# Mutating a helical minibinder against CusF

CusF is a small bacterial protein involved in the efflux of copper and silver. The site addressed here was a methionine-rich stretch running from a loop into a strand, flanked by lysines and a neighbouring turn.

Target sequence: MQFTHTLLKALAIACISAAALAQTALPYTDGEVRKVDLSAQKITLKHGEIKNLEMPPMSMVFQVKNPALLEKIKAGDKVKFTAEQIGSALVVTDIQPAP

Starting binder, 68 residues: ESVREIIRRFIREFRRLMEQFMENIRNALENPDDEDGEEDIRRIFRWFSRQFIKLVRRFIRQLAAALQ

Predicted starting complex, target first:
Amino acid sequence: MQFTHTLLKALAIACISAAALAQTALPYTDGEVRKVDLSAQKITLKHGEIKNLEMPPMSMVFQVKNPALLEKIKAGDKVKFTAEQIGSALVVTDIQPAP
Amino acid sequence: ESVREIIRRFIREFRRLMEQFMENIRNALENPDDEDGEEDIRRIFRWFSRQFIKLVRRFIRQLAAALQ
Repeated sequence: MQFTHTLLKALAIACISAAALAQTALPYTDGEVRKVDLSAQKITLKHGEIKNLEMPPMSMVFQVKNPALLEKIKAGDKVKFTAEQIGSALVVTDIQPAP
Repeated sequence: ESVREIIRRFIREFRRLMEQFMENIRNALENPDDEDGEEDIRRIFRWFSRQFIKLVRRFIRQLAAALQ
């Protein structure tokens, strides 16, 4: 019983750790900034395929929860970004200039 | 979870989805970038149609679970 309890605890910890690793970073997508709306915390991106959203190349408006991400971004910039869907909202989770 | 809460969440999510749809359509219509405009509109319709179907499926599942 003691040996089996230790094994069960070790297995549970391993499963939790594996789940944490499976929550890996979202894939980066290439895009071009079309418009930045700081007051609304929104950005319009002409983007390539966003694989985690099954979204084809197009232009779409995204919300940005962290406005600090927009401080170095302006219309016309080439960027790499990550995005996710929260409920019905499209949210940019990371964005950086891409030379 | 109560039926009332399920219905309220559906209405809220539908309103947000429609607001996003209209905003993206407006953006595509105001885009001077041209020959891609019609294709962007078509892709916006397709994407939001898929979101609407997902929303309805989720709503039905939640109702079915609450009524059991």

The binder's first helix lay against target Met60, Val61 and the turn at Ser88, while its second covered target Met55, Pro56 and Met58. All structures and effects on binding described here are predictions, presumably reasonable ones, and none was measured. Each variant was compared with the baseline, the best design up to that point.

## Glu23 to Phe and Arg43 to Ile

Binder Glu23 formed a salt bridge with target Lys42 and touched Val61. Binder Arg43 lay along target Pro56 and Met58, hydrogen bonding to the Pro57 backbone. Replacing both was predicted to be severely damaging.

Phe23 still touched target Lys42, and Ile43 still met Pro56 and Met58, but the salt bridge and hydrogen bond were gone. Hydrophobic contact was probably a poor substitute, though neither mutation could be blamed individually.

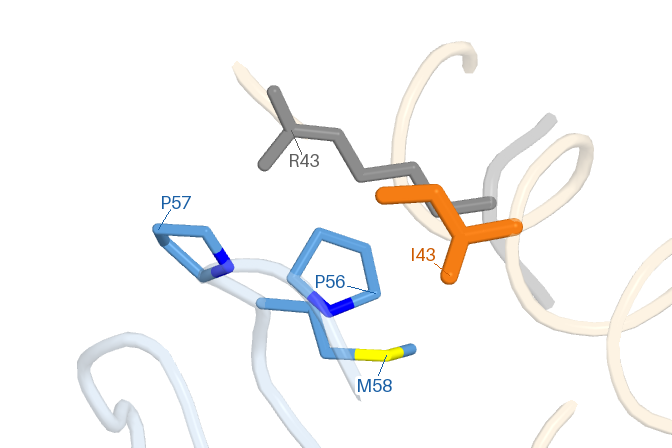
Arg43 to Ile beside target Pro56, Pro57 and Met58, with the old side chain gray, the new one orange and target residues blue. Throughout, dashed lines are the polar contacts of just the one model drawn; the text follows the consensus of the predictions, so the two can differ.

## Asn24 to Lys and Asp40 to Ile

Binder Asn24 sat against target Met60 and Val61 and hydrogen bonded to the Val61 backbone, while binder Asp40 touched target Met58. The prediction for this pair was damaging.

The binder shifted: Lys24 reached target Met55 and Gln85, Ile40 met target Met58 and Ser59, and binder Glu23 lost its salt bridge. The long lysine may not have fitted where asparagine had.

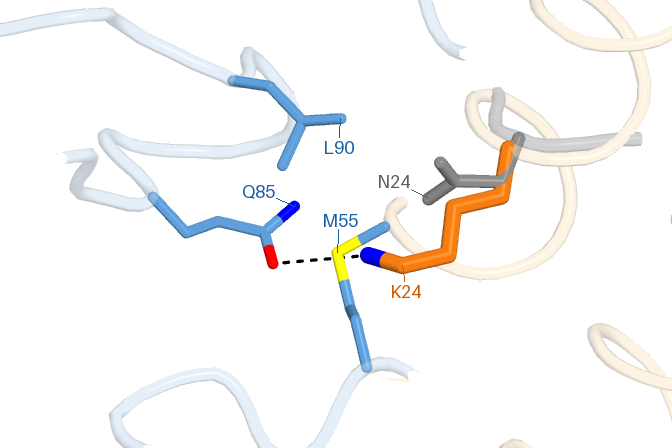
Asn24 to Lys near target Met55, Gln85 and Leu90, with the old binder laid onto the new pose.

## Asn24 to His and Asn31 to Asp

Binder Asn24, the partner of the target Val61 backbone, was changed together with Asn31, a binder loop residue that grazed target Arg34. This variant was predicted to be damaging.

His24 kept the backbone bond, and Asp31 gained a salt bridge to target Arg34. However, binder Gln20 lost its bond to target Ser88, and binder Trp47 left target Met55. Accommodating the ring may have disturbed the surrounding fit.

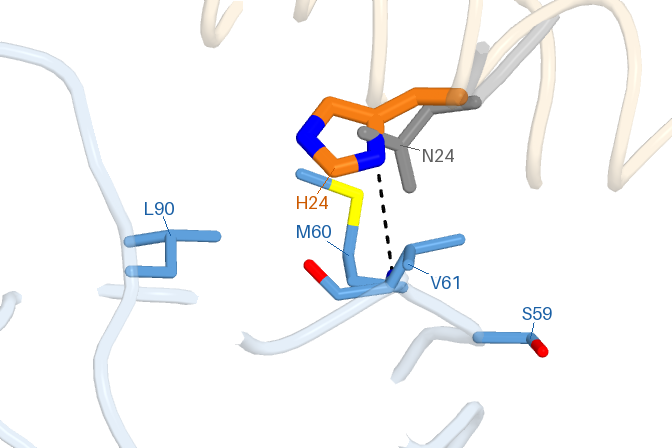
Asn24 to His among target Ser59, Met60, Val61 and Leu90.

## Gln20 to Trp and Asn27 to Thr

In the binder's first helix, Gln20 hydrogen bonded to the target Ser88 backbone and Asn27 rested on target Val61. Together the mutations were predicted to be strongly damaging.

Trp20 lay against target Met60 and Leu90, and Thr27 stayed on Val61, but binder Asn24 and Trp47 both lost contact with Met60. The indole plausibly crowded them out while giving up glutamine's hydrogen bond.

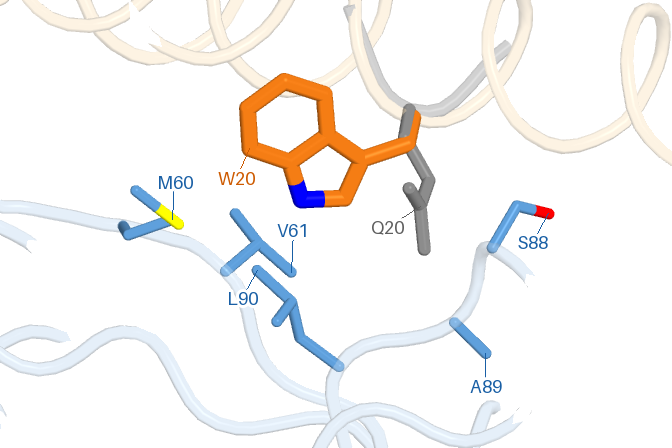
Gln20 to Trp with target Met60, Val61, Ser88, Ala89 and Leu90.

## Asn27 to Thr

Here binder Asn27, resting on target Val61, was mutated alone. The modelled effect was damaging, though less so than with Trp20.

Thr27 only brushed target Thr44 and Val61, and the binder's second helix lost some contact with target Pro56 and Met58. A short, beta-branched side chain probably reached the strand less well, and threonine is also a modest helix former.

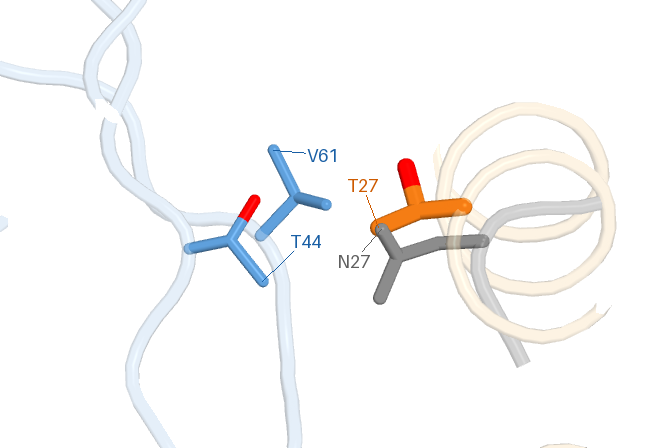
Asn27 to Thr beside target Thr44 and Val61.

## Arg8 to Glu

Binder Arg8, early in the first helix, had no lasting contact with CusF. Reversing its charge was predicted to be tolerated, with no clear change, and the mutation was not kept.

Glu8 likewise found no partner, as expected for a position away from the interface.

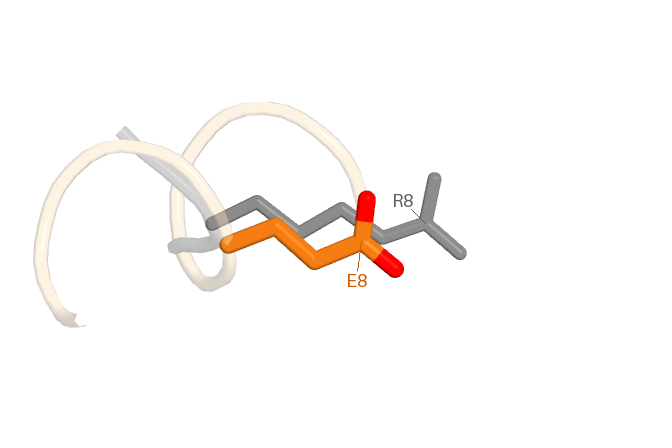
Arg8 to Glu, with no target residue close enough to be drawn.

## Arg43 to Gly and Phe48 to Ser

These mutations trimmed the binder's second helix, where Arg43 engaged target Pro56 through Met58 and Phe48 touched target Met60. The pair was predicted to be tolerated, leaving the baseline in place.

Gly43 scarcely reached target Met58, and Ser48 had no steady partner. Meanwhile binder Asp40 gained hydrogen bonds to target Ser59, and binder Leu17 met target Ser88, which may have offset the losses.

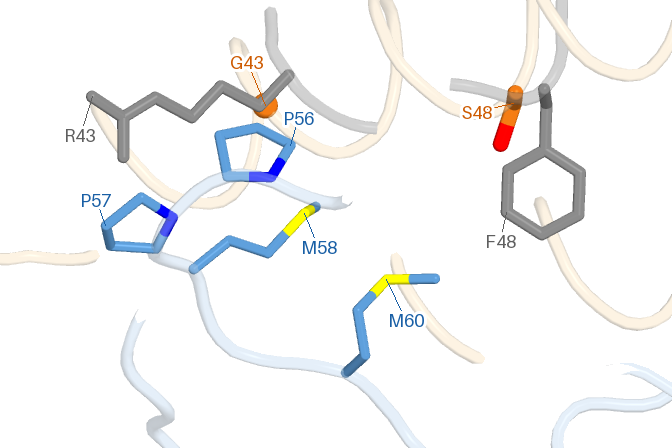
Arg43 to Gly and Phe48 to Ser with target Pro56, Pro57, Met58 and Met60.

## Asn24 to Leu

Leucine, similar in size but nonpolar, replaced binder Asn24, which touched target Met60 and bonded to the Val61 backbone. The change was predicted to be severely damaging.

No reliable bound arrangement emerged, so there were no new contacts to inspect. Leucine cannot hydrogen bond through its side chain, suggesting that filling the space was insufficient.

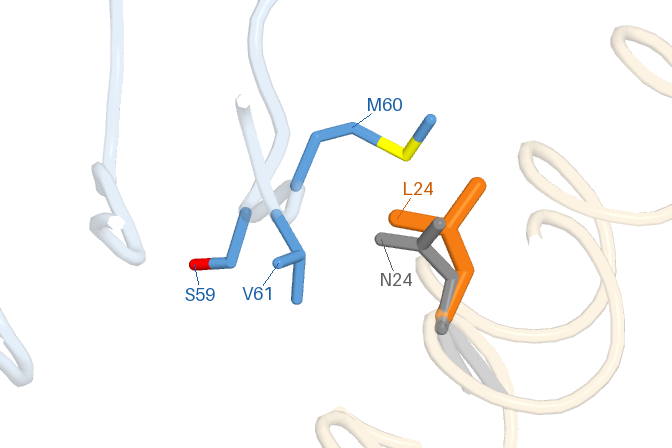
Asn24 to Leu near target Ser59, Met60 and Val61, with the variant laid onto the earlier design's pose.

## Arg43 to Gly

Binder Arg43 alone was removed from its place along target Pro56, Pro57 and Met58. In the prediction, this was damaging.

Gly43 hardly met the target, and binder Asp40 again bonded to target Ser59, this time leaving Met58. Losing arginine's contacts probably mattered, but the contacts did not clearly explain why the same loss was tolerated alongside Ser48.

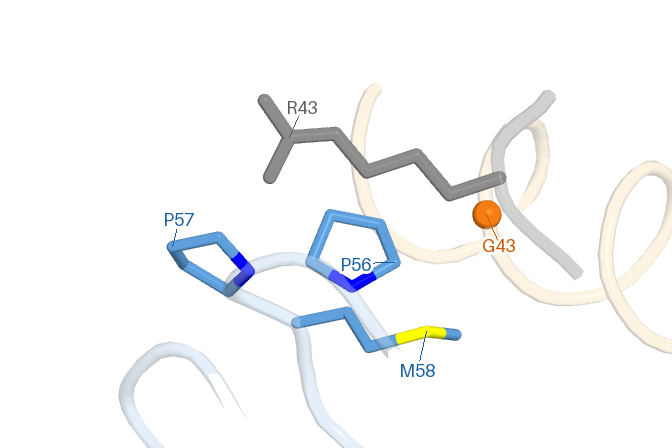
Arg43 to Gly opposite target Pro56, Pro57 and Met58.

## Asp33 to Gln

Asp33, in the binder's connecting loop, made only glancing contact with target Arg34. Glutamine was predicted to be tolerated, essentially neutral, and was not carried forward.

Gln33 had no persistent target contact, so the original encounter probably contributed little.

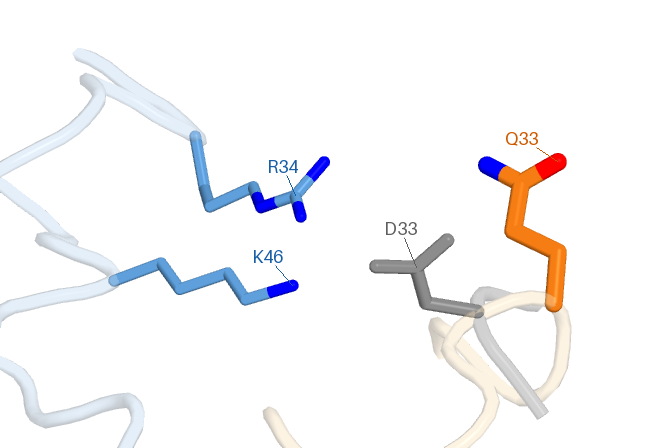
Asp33 to Gln near target Arg34 and Lys46.

## Asn24 to Val

A branched hydrocarbon took the place of binder Asn24 against target Met60 and Val61. The predicted result was heavily damaging.

As with leucine, the binder could not be placed with confidence. This again suggested that the target backbone needed a polar partner here.

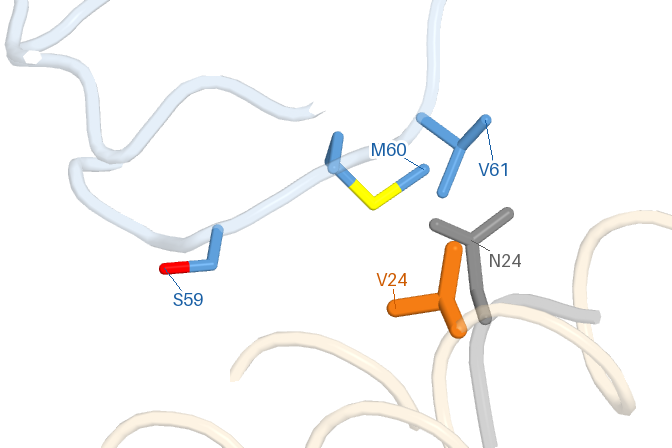
Asn24 to Val with target Ser59, Met60 and Val61.

## Gln20 to Arg and Asn24 to Ser

Binder Gln20 and Asn24 bonded to the target backbone at Ser88 and Val61, respectively. Exchanging them for other polar residues was predicted to be strongly damaging.

Arg20 kept the Ser88 bond and added contact with target Ala89 and Leu90, whereas Ser24 merely skimmed target Met60. Serine was probably too short to reach the Val61 backbone, although its effect was not isolated.

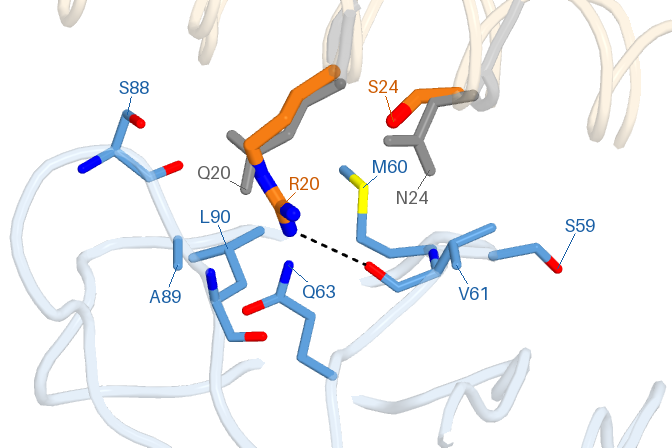
Gln20 to Arg and Asn24 to Ser near target Met60, Val61, Ser88, Ala89 and Leu90.

## Asp36 to Glu

Binder Asp36, near the start of the second helix, formed a salt bridge with target Lys46. Lengthening it by a methylene was predicted to be highly advantageous, and this variant became the baseline.

Glu36 kept that bridge, lay against Lys46 and also paired with target Arg34. Elsewhere, binder Leu17 met target Ser88 and binder Asp40 bonded to the target Ser59 backbone. The extra reach likely let the carboxylate engage this basic patch while both helices settled more comfortably.

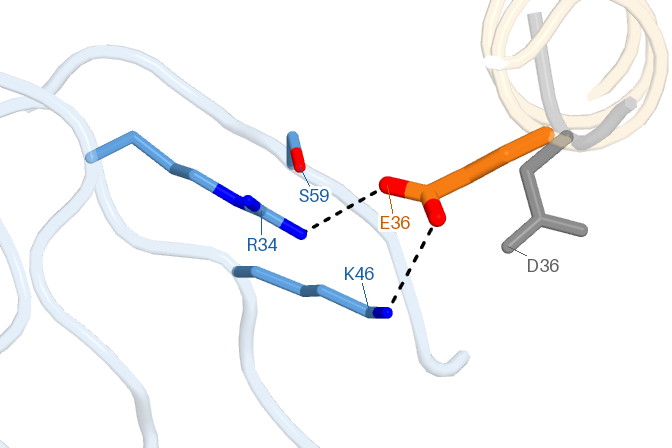
Asp36 to Glu with target Arg34, Lys46 and Ser59.

## Pro32 to Leu

Pro32 sat in the binder's loop without steady target contact. Against the Glu36 baseline, leucine was predicted to be damaging.

Leu32 also stayed clear of CusF, but binder Glu36 lost its bridge to target Arg34 and its close fit against Lys46. Proline may have helped shape the loop, although the contacts alone did not establish the cause.

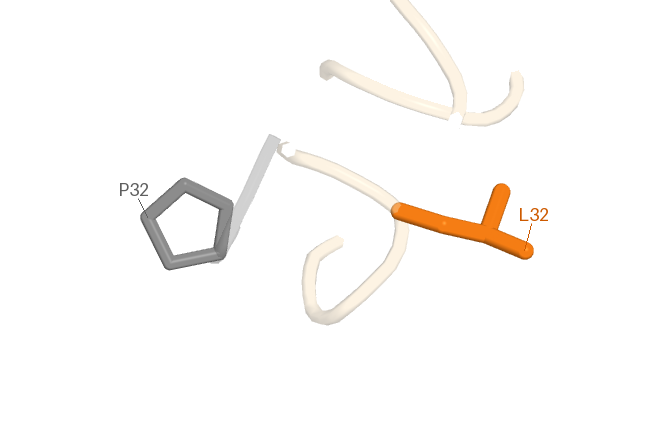
Pro32 to Leu, with the old binder laid onto the new pose and no target residue close enough to be drawn.

## Glu13 to Leu and Arg43 to Phe

In this baseline, binder Glu13 hydrogen bonded to target Ser88, and binder Arg43 to the target Pro57 backbone. Making both hydrophobic was predicted to be damaging.

Leu13 lost steady contact, while Phe43 covered target Met55, Pro56 and Met58 without the hydrogen bond. Binder Glu36 also let go of target Arg34. The added nonpolar contact apparently failed to repay the polar losses.

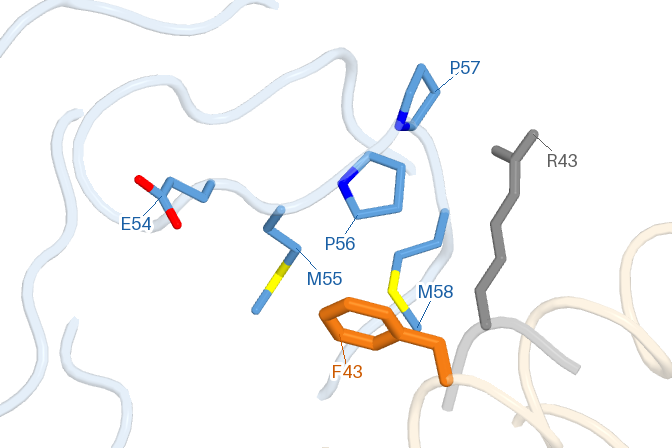
Arg43 to Phe beside the target stretch from Glu54 to Met58.

## Asp40 to Leu

Binder Asp40 touched target Met58 and bonded to the Ser59 backbone. Leucine here was modelled as damaging.

Leu40 lay against both target residues but could not make the hydrogen bond, and binder Glu36 again parted from target Arg34. Despite the neighbouring methionine, this position seemed to suit a small polar group.

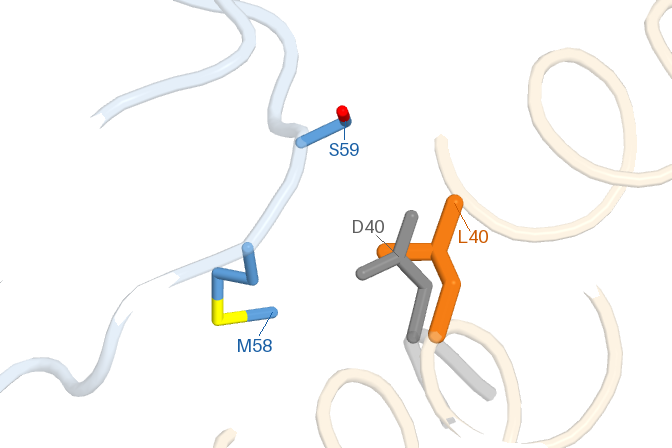
Asp40 to Leu against target Met58 and Ser59.

## Arg16 to Thr and Asp33 to Gly

Binder Arg16 only grazed target Ser88, and binder Asp33 had no steady partner in this baseline. The combination was predicted to be advantageous, and both mutations joined Glu36 in the baseline.

Thr16 nestled against target Ser88 and Ala89, and binder Glu13 and Gln20 gained contact with the same turn. The smaller residue may have allowed a closer fit, or Gly33, which made no steady contact, may have relaxed the loop. Binder Gln51 lost its bond to target Gln85, and Glu36 its bridge to target Arg34, so that bridge was apparently dispensable.

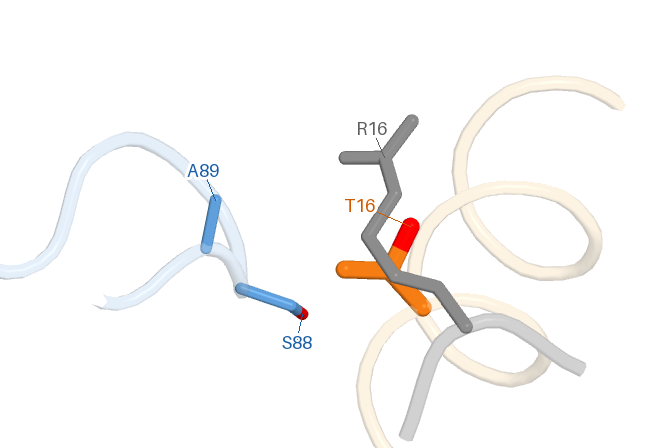
Arg16 to Thr beside target Ser88 and Ala89.

## Asp40 to Tyr and Gln51 to Asn

Binder Asp40 still touched target Met58 and bonded to the Ser59 backbone, while binder Gln51 scarcely reached target Gln85. These mutations were predicted to be severely damaging.

Asn51 hydrogen bonded to target Gln85, but Tyr40 simply leaned on target Ser59, and binder Gln20 moved from the target's Ser88 turn to Val61. The bulky ring may have unseated the binder, consistent with the other hydrophobic replacements of Asp40, though Asn51 could have contributed.

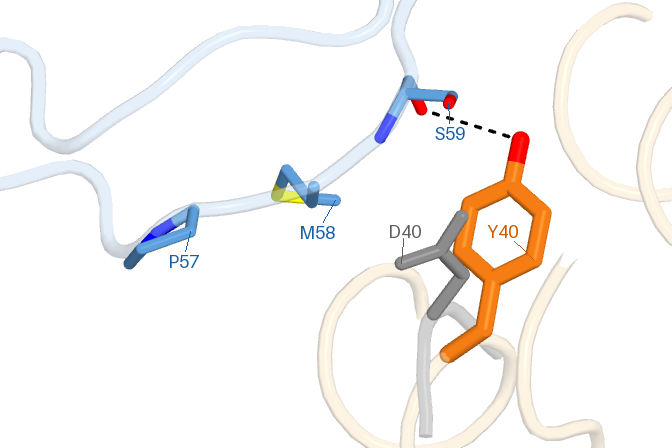
Asp40 to Tyr with target Pro57, Met58 and Ser59.

## The final design and what CusF wants from a binder

The best design carried Arg16 to Thr, Asp33 to Gly and Asp36 to Glu. Together these were predicted to be highly advantageous over the start, with a confidently modelled interface.

Final sequence: ESVREIIRRFIREFRTLMEQFMENIRNALENPGDEEGEEDIRRIFRWFSRQFIKLVRRFIRQLAAALQ

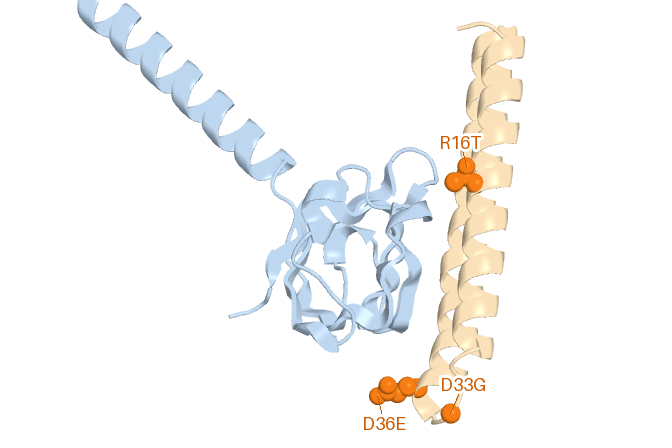
The whole final complex, with the target pale blue, the binder pale orange and side chains that differ from the start as orange spheres.

The predictions favored polar side chains of suitable length facing the target's backbone. Binder Asn24, paired with target Val61, was the clearest case, since every variant that replaced it fared worse. Binder Gln20 served similarly at target Ser88 and Leu90, and binder Asp40 at target Ser59. Binder Arg43 was generally preferred at target Pro57, although its removal was tolerated in one combination.

Around these, the models favored acidic binder residues opposite the target's lysines, with Glu23 at Lys42 and especially glutamate over aspartate at position 36, facing Lys46. Binder Glu13, a compact Thr16 and Leu17 fitted the target's Ser88 turn, though Thr16 was tested only with Gly33. Binder Ile44, Trp47 and Phe48 supplied hydrophobic cover for the target's methionines, but none was mutated alone.

The predictions argued against placing hydrophobic or bulky residues at the hydrogen-bonding positions, and against threonine for binder Asn27 or leucine for the loop's Pro32. Even on this methionine-rich surface, they favored keeping backbone hydrogen bonds over adding nonpolar contact.